Designing a minibinder for an Ancylobacter phage tail assembly protein

The target is a phage tail assembly protein from Ancylobacter: MSDPVTVELSRPLEHDGKTYSQFTFREPVTGDYAASDLVNGEFNKTLAVLALMAGSSLPVFQKIPMRDFKKISAATQGFLSDLASEI

The starting binder is: MSEETMIKVIIFELAIPYILQGGGDAEEAYRLLERIVERHPELADYVDRAIDAAMELKRELEEEEEEEEE

This is the structural model for those sequences.
Amino acid sequence: MSDPVTVELSRPLEHDGKTYSQFTFREPVTGDYAASDLVNGEFNKTLAVLALMAGSSLPVFQKIPMRDFKKISAATQGFLSDLASEI
Amino acid sequence: MSEETMIKVIIFELAIPYILQGGGDAEEAYRLLERIVERHPELADYVDRAIDAAMELKRELEEEEEEEEE
């Protein structure tokens, strides 16, 4: 069981009256990938998996600035090592 | 969802750090991508497409940073 990873945004993100300053990512599960199959677009599928790991939503993650996305990608990369070894 | 579909999403997830990150993070992502291609050679073309897409994302990020500095 891997520990969750927290990433702080460079600026607060607002969506539907909520403000987000950080996201905490749990390890992905196969259900996250299954849910992403309903999403169109390769990058959008990636954002959907990440959003589910953070307990958030795709529309919120689509507003994340690329500079913060780069931080998120680096922080969550470690979760993929175990998964990649099984496929 | 098929195993192939899940593997493709994972490939795209690895292509991003391979291109956007530097140093050891990029090297580890590349090694994982190589292992996937060894086990699933039919997906080699998809890996190339995922890397091309990640390169486009990197160019867009770099262009946005340059415009903001001016």

All structures and binding outcomes here are computational predictions, and none has been measured.

1. Is predicted binding up, down or flat after V9->M + E13->M? Down, sharply. In the binder's first helix, V9 rests against the target's Y33, while E13 hydrogen-bonds to that tyrosine and touches T46 and L80. Methionine is longer than valine and lacks glutamate's charged tip, so crowding or lost polarity could be responsible, but the mutant has no reliable bound structure to check.

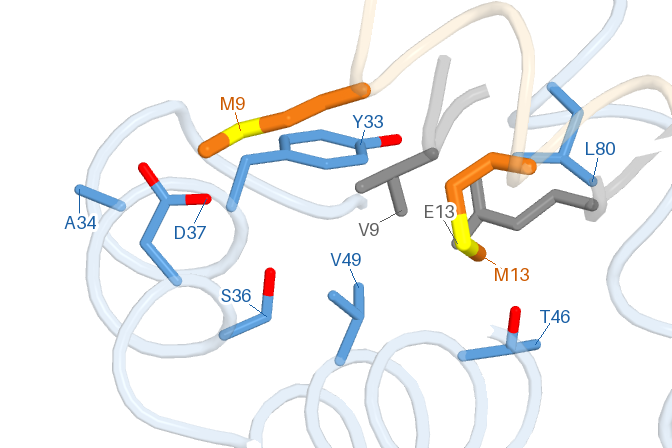
V9->M + E13->M near the target's Y33, T46 and L80, with old side chains in gray, new ones in orange and target residues in blue. Each close-up shows one of several predicted models, with close polar atoms joined by dashes; a bond that most other predictions lack is treated as absent in the text.

2. What is the verdict on I10->V + D25->A + L57->A? Strongly detrimental to predicted binding, with no convincing complex. Each helix loses side-chain atoms: I10 lies against the target's Y33, L83 and I87, and L57 against its F43. D25 bonds to the target's Q77 through its backbone, which alanine also has, so thinner hydrophobic packing is the likelier cause.

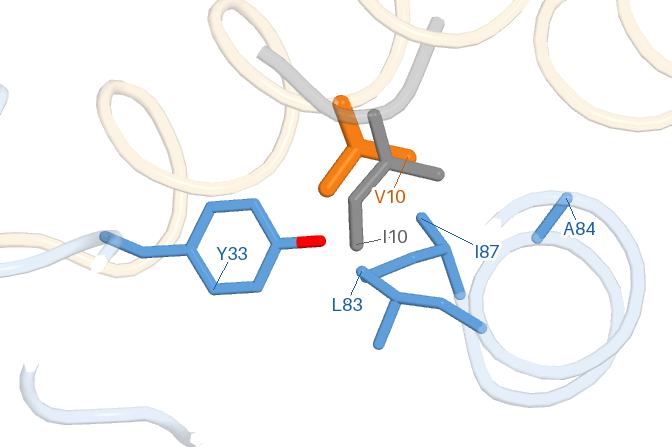
I10->V beside the target's Y33, L83, A84 and I87.

3. How does the L14->I + E28->P mutant compare with the parent sequence in predicted affinity? It falls far short and cannot be placed with confidence. L14 touches the target's L80, and isoleucine branches closer to the backbone. Proline cannot reproduce E28's hydrogen bond to the target's S81 and may distort the second helix. Either substitution could do the damage.

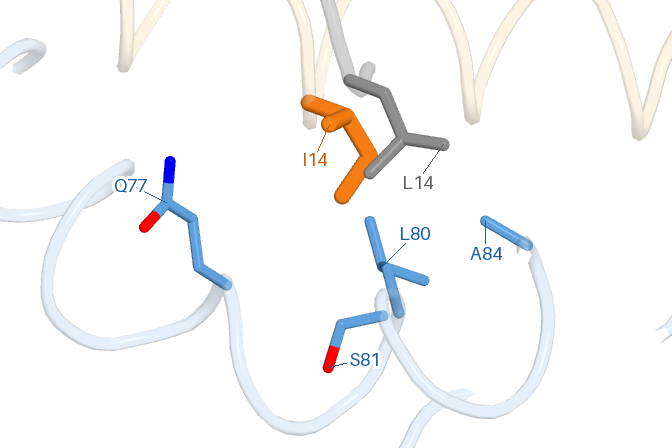
L14->I among the target's Q77, L80, S81 and A84.

4. Which way does predicted binding move after I36->A + L57->V? Steeply down, with no dependable binding mode. I36, in the second helix, meets the target's I87, and smaller residues there and at 57 may leave gaps. Both mutants that shorten L57 fare poorly, suggesting that its reach toward the target's F43 matters, though neither changes it alone.

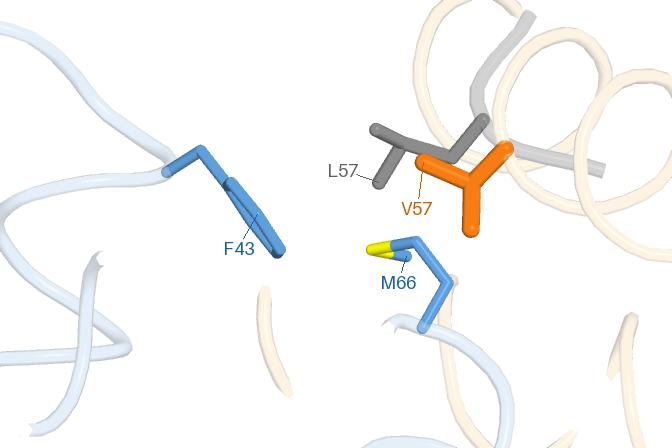
L57->V facing the target's F43 and M66.

5. And the verdict on E13->D + R39->H + Y46->F? Very detrimental in the prediction, leaving the binder's position uncertain. In the parent sequence, E13 hydrogen-bonds to the target's Y33, R39 to the backbone of its S85, and Y46 to its E42. Aspartate and histidine have less reach, and phenylalanine has no hydroxyl, but we cannot tell which loss counts.

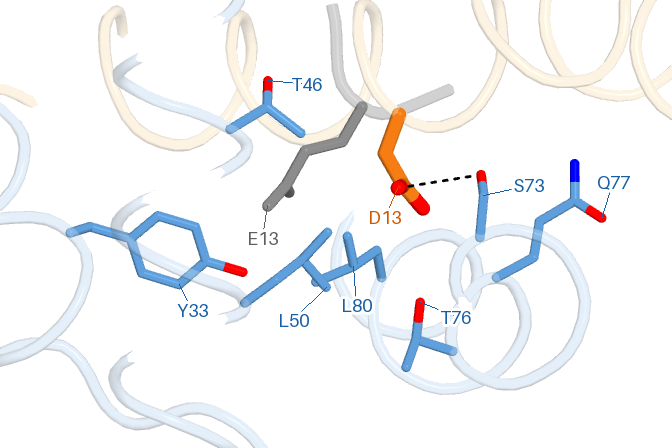
E13->D near the target's Y33, T46, T76 and L80.

6. Where does V9->I + P17->N + D25->I stand against the parent sequence in predicted affinity? It clearly outperforms it and becomes the new parent sequence. I9 keeps the target's Y33 and also reaches K45. Where proline only leaned on the target's Q77, N17 hydrogen-bonds to Q77 and to the side chain and backbone of S73, and it may also regularize the first helix. I25 keeps the backbone bond to Q77 and adds contact with the target's A74. The three share the credit. Meanwhile, the binder's E13 trades Y33 for a hydrogen bond to T76, so its original bond appears dispensable.

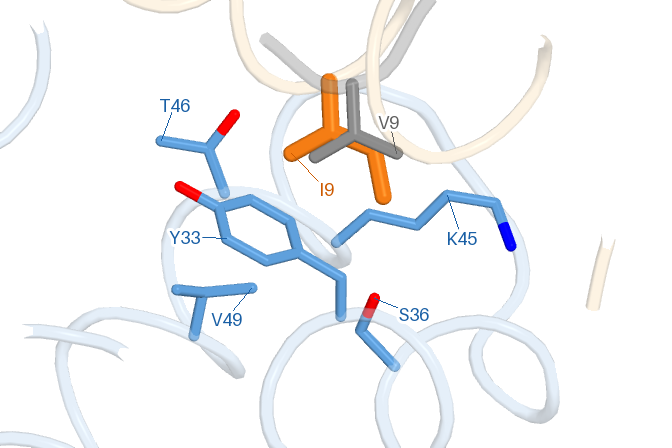
V9->I beside the target's Y33, K45 and V49.

7. Does I9->D + I10->V send predicted binding up, down or nowhere? Far down, with no trustworthy complex. Aspartate might seem a good partner for the target's K45, but it replaces hydrophobic packing on Y33 with a charge that is costly to bury. Valine also trims the residue touching the target's Y33 and L83, so the blame stays divided.

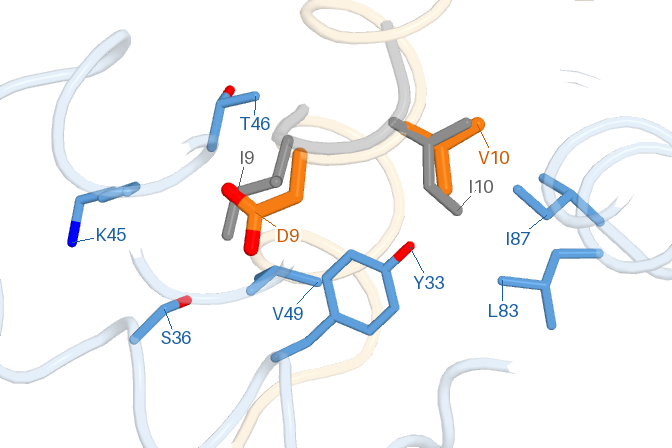
I9->D + I10->V, overlaid on the parent sequence's pose, near the target's Y33, K45 and L83.

8. What is the verdict on I25->L + R35->F + Y46->V? Neutral for predicted binding, so the parent sequence stays. L25 preserves the contact with the target's A74 and the backbone bond to Q77. F35 settles against the target's S85, which arginine only grazed, while V46 gives up tyrosine's hydrogen bond to E42. That bond seems expendable, unless gains elsewhere mask its loss.

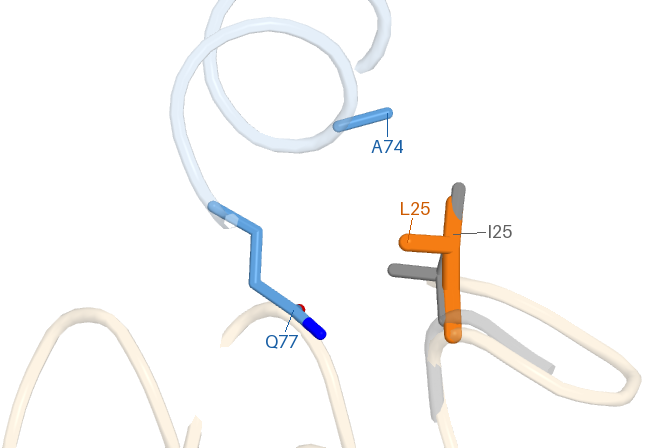
I25->L next to the target's A74 and Q77.

9. How does T5->R + I25->L measure up to the parent sequence in predicted affinity? It matches it closely and is not kept. T5, early in the first helix, hardly reaches the target's D37, whereas R5 forms a salt bridge with it. L25 again behaves like isoleucine. The new charge pair may earn little because water competes for both partners.

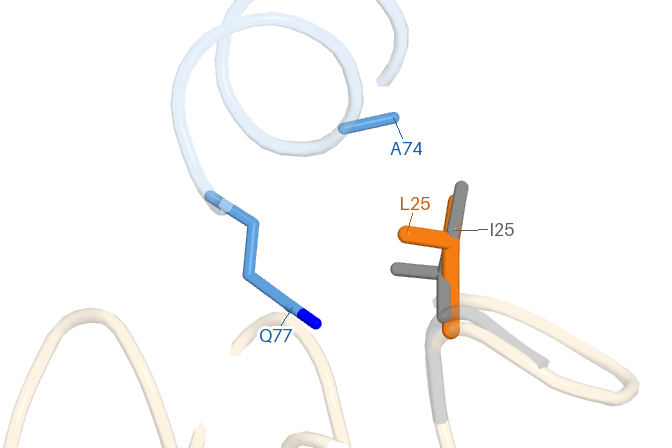
I25->L alongside the target's A74 and Q77.

10. Is predicted binding up, down or flat after I16->R + Q21->E + H40->R? Plainly down. R16 keeps the target's F43 and hydrogen-bonds to T46, but loses isoleucine's contact with F69. In the loop after the first helix, E21 still touches the target's K70 but loses glutamine's contact with A74 and its bond to K70's backbone, for which glutamate has no donor. R40 touches the target's I87 as histidine did. The losses at 16 and 21 probably outweigh the new bond.

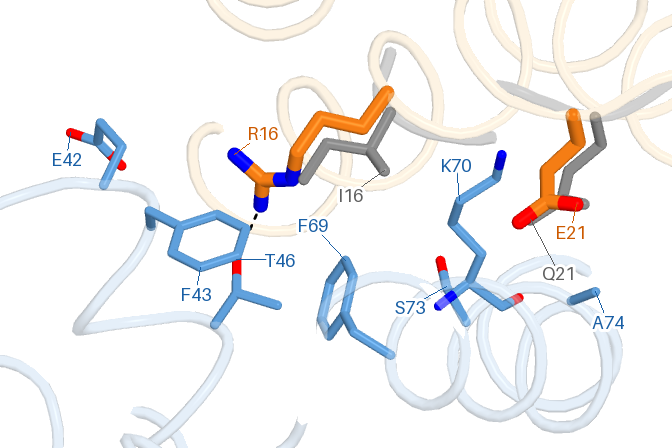
I16->R + Q21->E near the target's F43, T46, F69, K70 and A74.

11. The verdict on F12->L + V37->L? Clearly beneficial to predicted binding, and both substitutions are carried forward. L12 keeps the target's E42 but loses phenylalanine's contact with F43, while the binder's position 37 has no lasting target contact before or after. These local contacts do not explain the gain. The helices may settle differently, since the binder's I36 now reaches A84 and its L61 reaches R67.

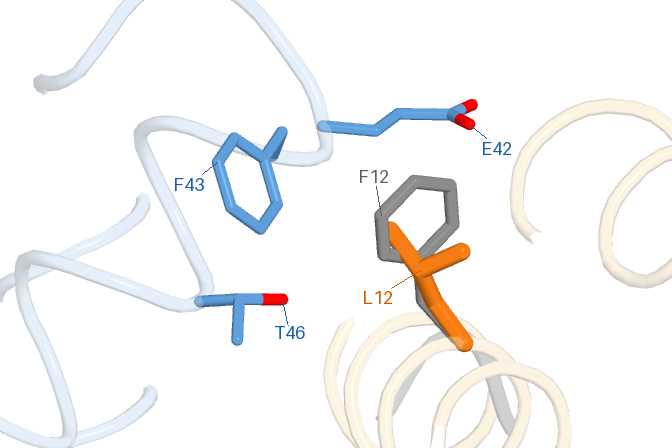
F12->L beside the target's E42, F43 and T46.

12. How does the M1->V + Y46->L mutant compare with the parent sequence in predicted affinity? It is about level and is set aside. At the binder's N-terminus, V1 retains the target's Y33 and A34 but not methionine's contact with D37. L46 loses the hydrogen bond to the target's E42, a second sign that the binder can manage without it.

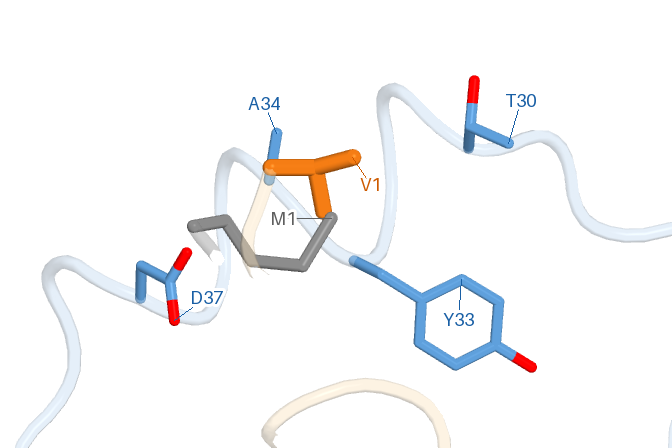
M1->V near the target's T30, Y33, A34 and D37.

13. Which way does Q21->M + E28->S + E68->Y move predicted binding? A long way down. M21 still touches the target's K70 and A74 but cannot replace glutamine's bond to K70's backbone. S28 loses the hydrogen bond to the target's S81. Y68 exchanges a salt bridge with the target's R67 for a hydrogen bond to R11, and the binder's nearby E64 also lets go of R67. These polar losses plausibly add up.

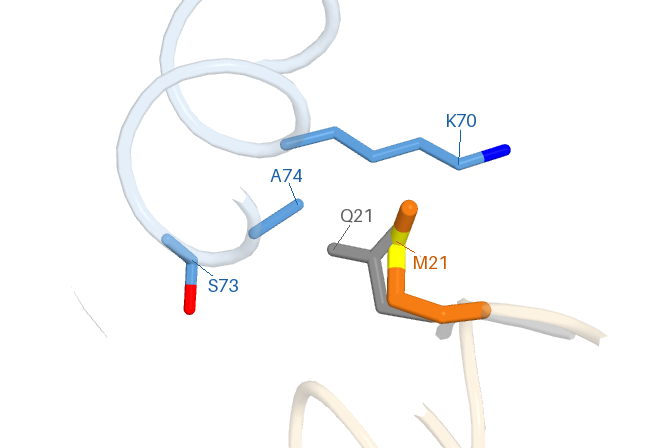
Q21->M beside the target's K70, S73 and A74.

14. What is the verdict on I10->T + A53->I? A clear predicted benefit, making this the parent sequence. T10 retains the target's I87 but gives up Y33 and L83. In the third helix, I53 reaches the target's E42, where alanine made no consistent contact, and it may also fill space between the binder's helices. Either substitution could drive the gain. Threonine is about the size of valine, so lost bulk at 10 is a doubtful explanation for the earlier I10->V results.

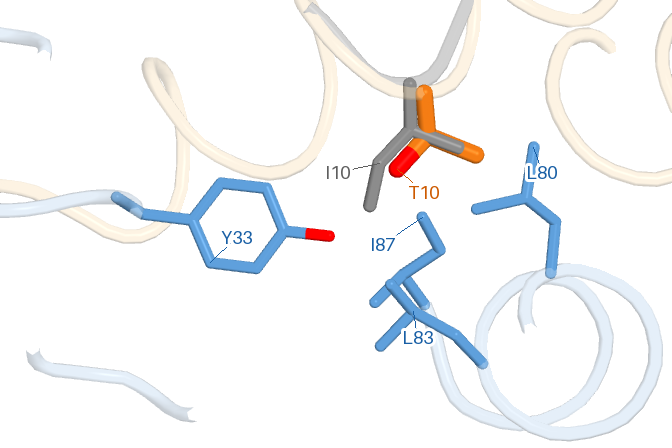
I10->T near the target's Y33, L80, L83 and I87.

15. Where does M6->Q + L12->E + L14->N stand against the parent sequence in predicted affinity? Far behind, with no credible bound arrangement. M6 rests on the target's Y33 and L83, L12 on its E42, and L14 on its Q77 and L80. Making all three polar probably strips the first helix of its hydrophobic grip, and E12 may also repel the target's E42.

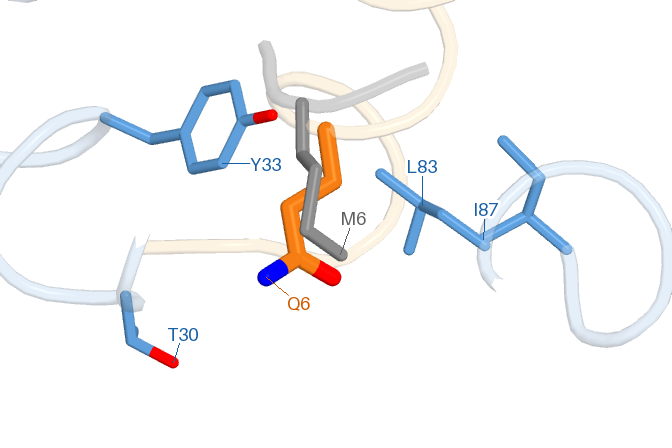
M6->Q, overlaid on the parent sequence's pose, near the target's Y33, L83 and I87.

16. Is predicted binding up, down or flat after Q21->N + E60->A? Flat, so the parent sequence stands. N21 loses contact with the target's A74 but keeps the bond to K70's backbone, and position 60 only brushes the target's M66 with either residue. Asparagine retains the amide that glutamate and methionine lack, which suggests that a hydrogen-bond donor matters more than length at 21.

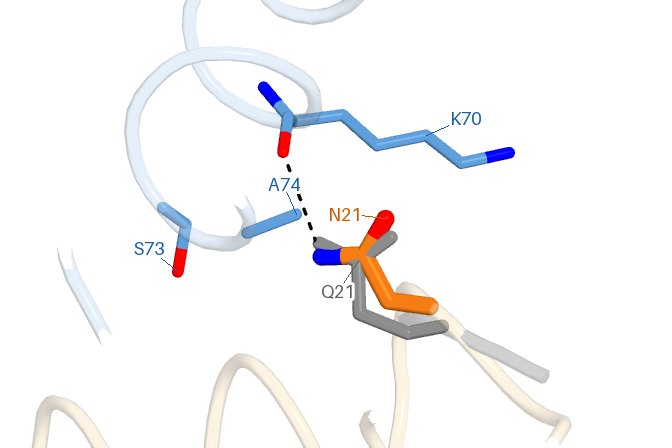
Q21->N beside the target's K70, S73 and A74.

The best design comes from mutant 14 and carries V9->I + I10->T + F12->L + P17->N + D25->I + V37->L + A53->I. It has a confidently modelled interface and is predicted to bind far better than the starting binder: MSEETMIKITILELAINYILQGGGIAEEAYRLLERILERHPELADYVDRAIDIAMELKRELEEEEEEEEE

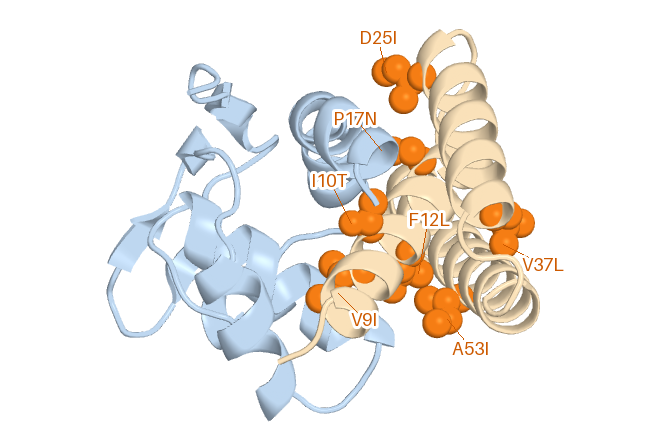
The final complex, with the target in pale blue, the binder in pale orange and side chains that differ from the start as orange spheres.

What does this target want from a binder? Every mutant combines substitutions, so the preferences at single positions are inferences. The predictions favor a largely hydrophobic first helix, with M6 and I9 on the target's Y33, L14 on its L80, and I16 on its F43 and F69. The binder's I36 covers the target's I87, and L57 meets F43 and M66. Leucine at 12 and 37, threonine at 10 and isoleucine at 53 complete the favored arrangement.

Around this packing, the predictions favor well-placed polar groups: N17 for the target's S73 and Q77, an amide at 21 for the backbone of K70, and glutamates at 64 and 68 for R67. Position 25 accepts isoleucine or leucine, while positions 1, 5, 35, 46 and 60 show some latitude.

The predictions argue against making the hydrophobic face polar or charged, shortening I36 or L57, putting proline in the second helix, and dropping the amide at 21. They also favor keeping E13, since both mutants that replace it fare poorly.